# Tuning an antibody Fv against a bacterial four helix bundle

The starting design is an antibody Fv whose heavy and light chains both sit against the helices of its target, a bacterial four helix bundle protein.

Target: MARARYDLEDRLIDFAVQVCLLIDRFPSTPIAKHVATQITRSGTSPFANYGEAQGAESRQDFVHKLRVCLKELRETQAWLKFVQRMNLCPDDVVAVREECNELVAIVVASVRTASGKCKMSNVQ

Starting design: VH: QITLKESGPTLVKPTQTLTLTCTVSGFSLTDSDINWIRQPPGKALEWLGVIYAEGDKDYNAAFMSRLTITKDNSKNQVVLTMNNMDPVDTATYYCAREDLESATLAFDYWGQGTLVTVSS VL: DIQMTQSPSSLSASVGDRVTITCKASQDIILFLAWYQQKPGKAPKLLIYDASDRFTGVPDRFSGSGYGTDFTFTISSLQPEDIATYFCQQYYSDVDTFGQGTKLEIK

Structures and outcomes alike come from computational prediction, not measurement. Numbering is sequential along each chain; binder residues are marked heavy or light, and the rest are the target's.

The site is rich in positive charge. Heavy chain carboxylates meet R67 and R112, while those of the light chain meet K71, K81 and R85. Light CDR-L1 lays hydrophobic side chains around A78. This design is the first incumbent, the best so far, and each new design is made from the incumbent and compared with it.

## 1. Light I30E

Light I30E ranks far worse. The isoleucine rests against E75 and W79, whereas the variant has no reliable pose. Glutamate probably sacrifices hydrophobic packing while bringing like charge near E75.

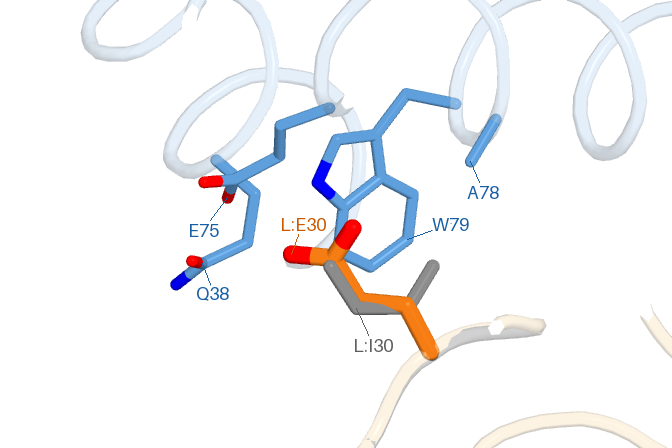
Light I30E laid onto the incumbent's pose near E75 and W79, with the old side chain gray, the new one orange and target residues blue. In every panel, a dashed line is a polar contact in that particular model; the discussion ignores those that don't recur across predictions.

## 2. Heavy E54W

Heavy E54W is predicted to bind far worse. This CDR-H2 glutamate lies against V63, R67 and S115 and forms a salt bridge with R67. The variant's placement is uncertain, but tryptophan is bulky and cannot supply that charge.

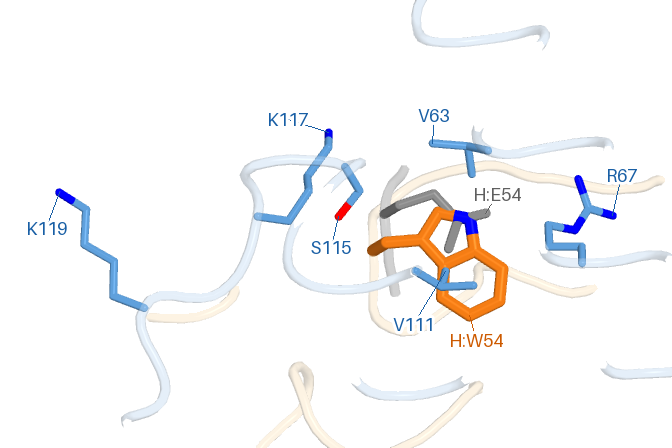
Heavy E54W with target V63, R67 and S115.

## 3. Light L31F

With light L31F, the design ranks far worse. Leucine in CDR-L1 contacts A78. No dependable new contacts emerge, though a rigid ring may fit poorly so close to the helix.

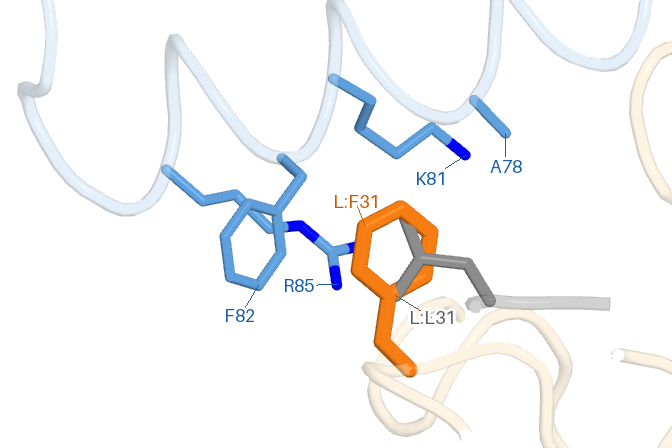
Light L31F among target A78, K81, F82 and R85.

## 4. Heavy D33N + heavy L105D + light L31V

Heavy D33N + heavy L105D + light L31V ranks far worse. The original residues pair with R67, lean on R74 and touch A78, respectively. The variant finds no clear pose, and the cost of lost charge cannot be separated from that of altered packing.

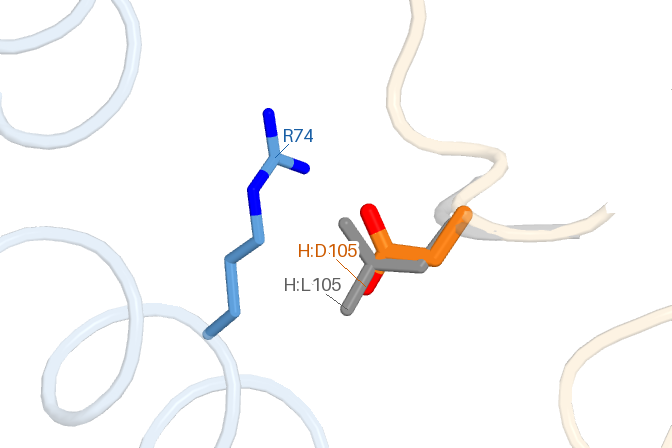
Heavy L105D overlaid on the incumbent's pose beside target R74.

## 5. Heavy E54D

Heavy E54D is predicted to bind worse. Aspartate keeps the charge but is one methylene shorter, and the pose becomes uncertain. Together with the tryptophan result, this suggests that both charge and reach matter near V63, R67 and S115.

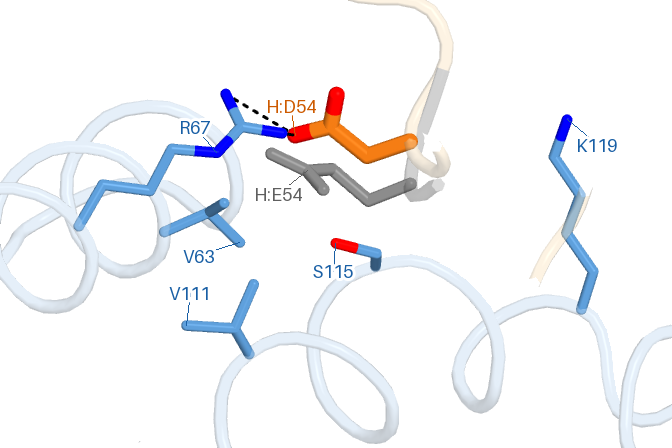
Heavy E54D near target V63, R67 and S115.

## 6. Heavy Y52H + light Y49F + light Y92G

The combination heavy Y52H + light Y49F + light Y92G ranks far worse. Heavy Y52 in CDR-H2 lies against R67, while light Y49 in the framework only grazes K81, as light Y92 in CDR-L3 does E75. The new contacts are unresolved, and no single change can be blamed.

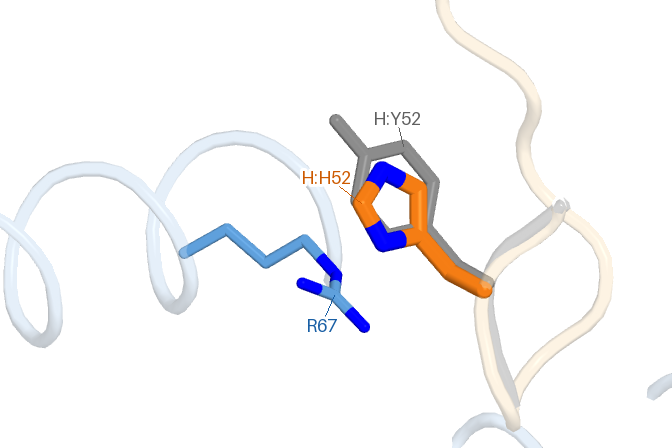
Heavy Y52H beside target R67, superimposed on the incumbent's pose.

## 7. Light D53W

Predicted binding is far worse with light D53W. This CDR-L2 aspartate bridges to both K81 and R85. Losing those charge pairs to a neutral ring plausibly explains why the variant cannot be placed reliably.

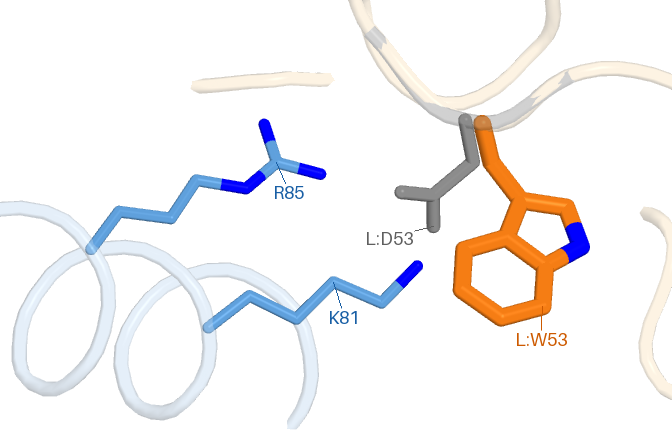
Light D53W laid onto the incumbent's pose by target K81 and R85.

## 8. Light I30L

Light I30L ranks far worse. Leucine retains the hydrophobicity but shifts the branch point, and no trustworthy pose results. Since glutamate also fares badly here, packing against E75 and W79 may depend on isoleucine's shape.

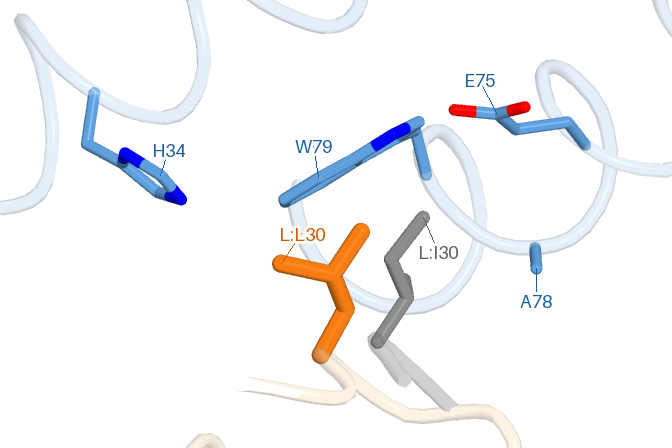
Light I30L with target H34, E75, A78 and W79.

## 9. Heavy S32D

Heavy S32D is predicted to bind far better and becomes the incumbent. The CDR-H1 serine has no lasting target contact, whereas aspartate forms a salt bridge with R112. That arginine also gains a bridge to heavy D99 and a backbone hydrogen bond with heavy D31, and heavy L100 settles against R67.

Heavy E101 stops packing against R112, and heavy S102 loses its backbone hydrogen bond with R74. Surrounding R112 with negative charge appears to outweigh these losses.

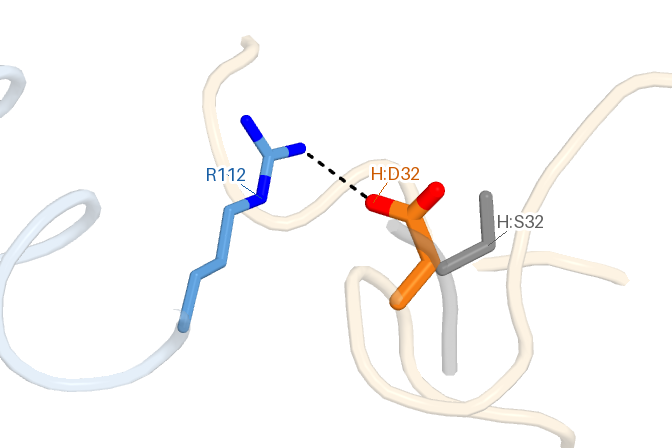
Heavy S32D beside target R112.

## 10. Light S52D

Light S52D ranks about the same and is not kept. In CDR-L2, serine's hydrogen bond to R85 gives way to salt bridges with K81 and R85. However, light D50 loses its K81 bridge and shifts its backbone hydrogen bond from R85 to K81, while light L31 leaves F82. The extra acid seems merely to redistribute interactions.

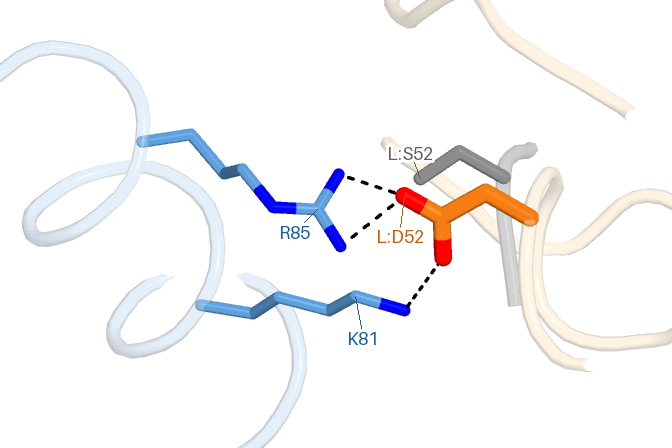
Light S52D with target K81 and R85.

## 11. Heavy S102R + light S52D + light D53Y

Heavy S102R + light S52D + light D53Y is predicted to bind far worse. Heavy S102 brushes R74, so arginine there may be repelled, and tyrosine cannot keep light D53's bridges to K81 and R85. The pose is uncertain, but light S52D is neutral alone, which points to the other changes or their combination.

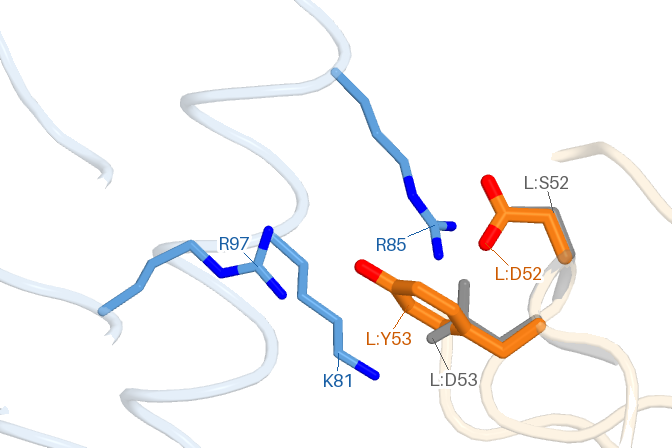
Light D53Y and light S52D overlaid on the incumbent's pose with target K81, R85 and R97.

## 12. Heavy Y52W + heavy L100I + light Y49A

With heavy Y52W + heavy L100I + light Y49A, the design ranks far worse. Heavy L100 in CDR-H3 nestles against R67, V108 and V111 and makes a backbone hydrogen bond with R74. Altered branching there, extra bulk by R67 or the missing ring near K81 could each contribute; no credible pose distinguishes them.

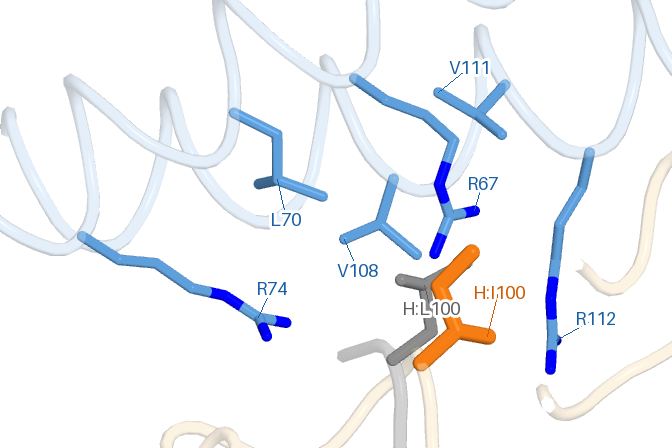
Heavy L100I among target R67, R74, V108 and V111.

## 13. Light Y92K

Light Y92K ranks better and is carried forward. Like tyrosine, lysine only skims E75, and heavy T30 loses contact with G116. The contacts do not explain the gain, although longer-range attraction to E75 is possible.

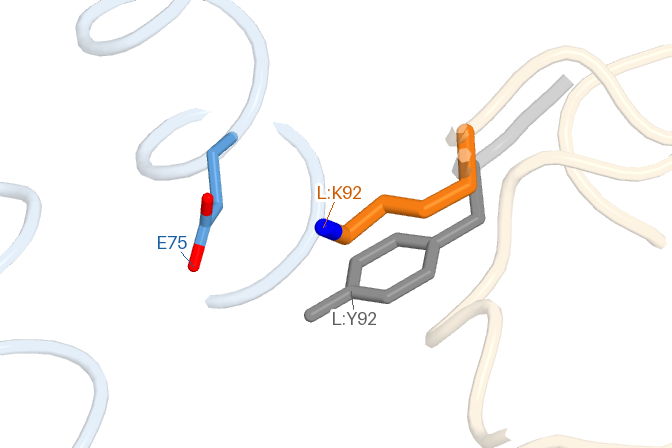
Light Y92K near target E75.

## 14. Heavy Y52L + heavy S102T + heavy L105G

Heavy Y52L + heavy S102T + heavy L105G is predicted to bind better, and all three changes enter the incumbent. Heavy L52 maintains the packing against R67. Heavy T102 and heavy G105 give up their predecessors' contact with R74, which heavy T104 now takes up. Glycine may let CDR-H3 settle differently, but no change can be credited individually.

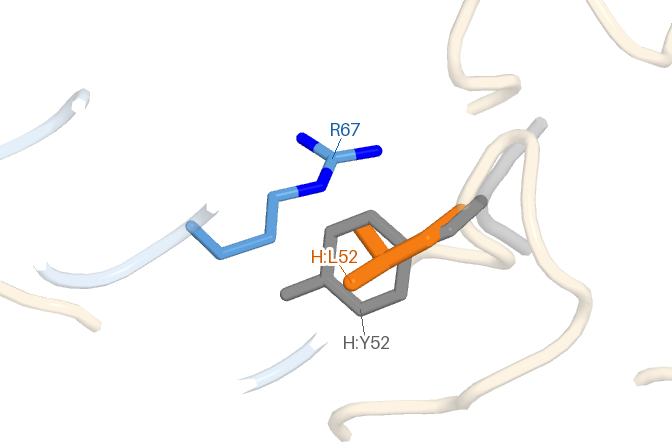
Heavy Y52L beside target R67.

## 15. Heavy D31W

Heavy D31W leaves the ranking essentially unchanged, so the incumbent stays. Either residue lies against R112 and makes a backbone hydrogen bond with it. Charge here seems dispensable, perhaps because other acids already engage that arginine.

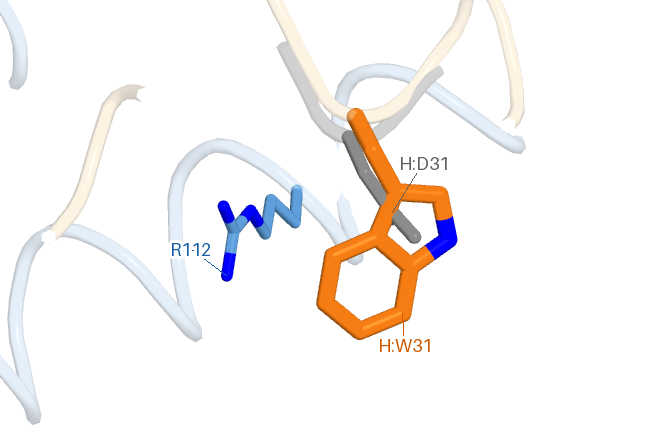
Heavy D31W with target R112.

## 16. Heavy E54D + heavy G105L + light K92A

Heavy E54D + heavy G105L + light K92A ranks far worse. Heavy E54 holds its packing and R67 bridge, now with a backbone hydrogen bond to S115, while heavy G105 and light K92 lack persistent contacts. The variant's pose is unreliable. Shortening heavy E54 is unfavorable alone in design 5 and probably contributes, though the other changes may too.

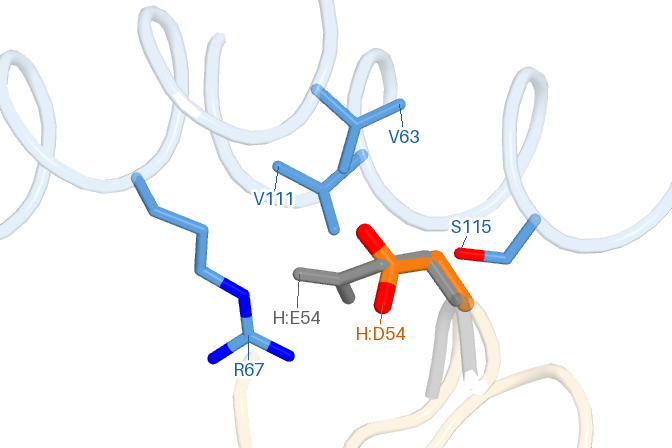
Heavy E54D superimposed on the incumbent's pose near target V63, R67 and S115.

## 17. Heavy D33E + heavy L52D + light D53Y

For heavy D33E + heavy L52D + light D53Y, predicted binding is far worse. The changes lengthen an acid paired with R67, replace hydrophobic packing on R67 with charge, and remove the acid bridging K81 and R85. The new arrangement is unclear, and any of them might be responsible.

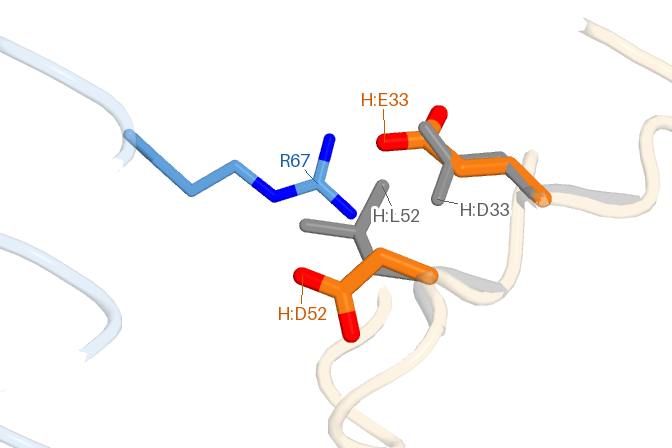
Heavy D33E and heavy L52D laid onto the incumbent's pose beside target R67.

## The resulting design and its lessons

The overall best is design 14, carrying heavy S32D + heavy Y52L + heavy S102T + heavy L105G + light Y92K. It ranks far better than the start, and its interface is predicted with confidence.

Final design: VH: QITLKESGPTLVKPTQTLTLTCTVSGFSLTDDDINWIRQPPGKALEWLGVILAEGDKDYNAAFMSRLTITKDNSKNQVVLTMNNMDPVDTATYYCAREDLETATGAFDYWGQGTLVTVSS VL: DIQMTQSPSSLSASVGDRVTITCKASQDIILFLAWYQQKPGKAPKLLIYDASDRFTGVPDRFSGSGYGTDFTFTISSLQPEDIATYFCQQYKSDVDTFGQGTKLEIK

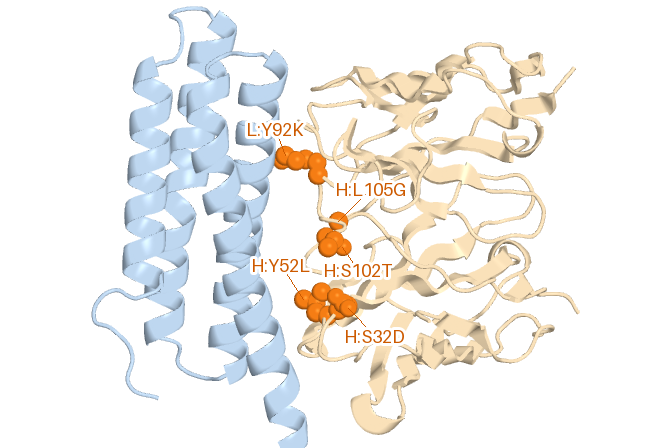
The whole final complex, with the target pale blue, the binder pale orange and side chains that differ from the start as orange spheres.

The predictions favor well-placed acids against this target's basic residues. Heavy D32, D99 and E101 surround target R112; heavy D33 and E54 pair with target R67; light D50 and D53 serve the target's K81 and R85 patch; and light D94 meets target K71. Heavy position 54 appears to need glutamate's reach, while another acid at light position 52 brings no gain.

They also favor closely fitting hydrophobic side chains: light I30 against target E75 and W79, light L31 and F32 around target A78, and heavy L52 and L100 along target R67. There is more latitude at heavy position 31, which accepts tryptophan, and at the interface's edge, where light position 92 prefers lysine to tyrosine.

On these predictions, the changes to avoid are aromatic replacements for heavy E54 or light D53, shortening heavy E54, and reshaping light I30 or light L31, where even the hydrophobic substitutes tried rank far worse.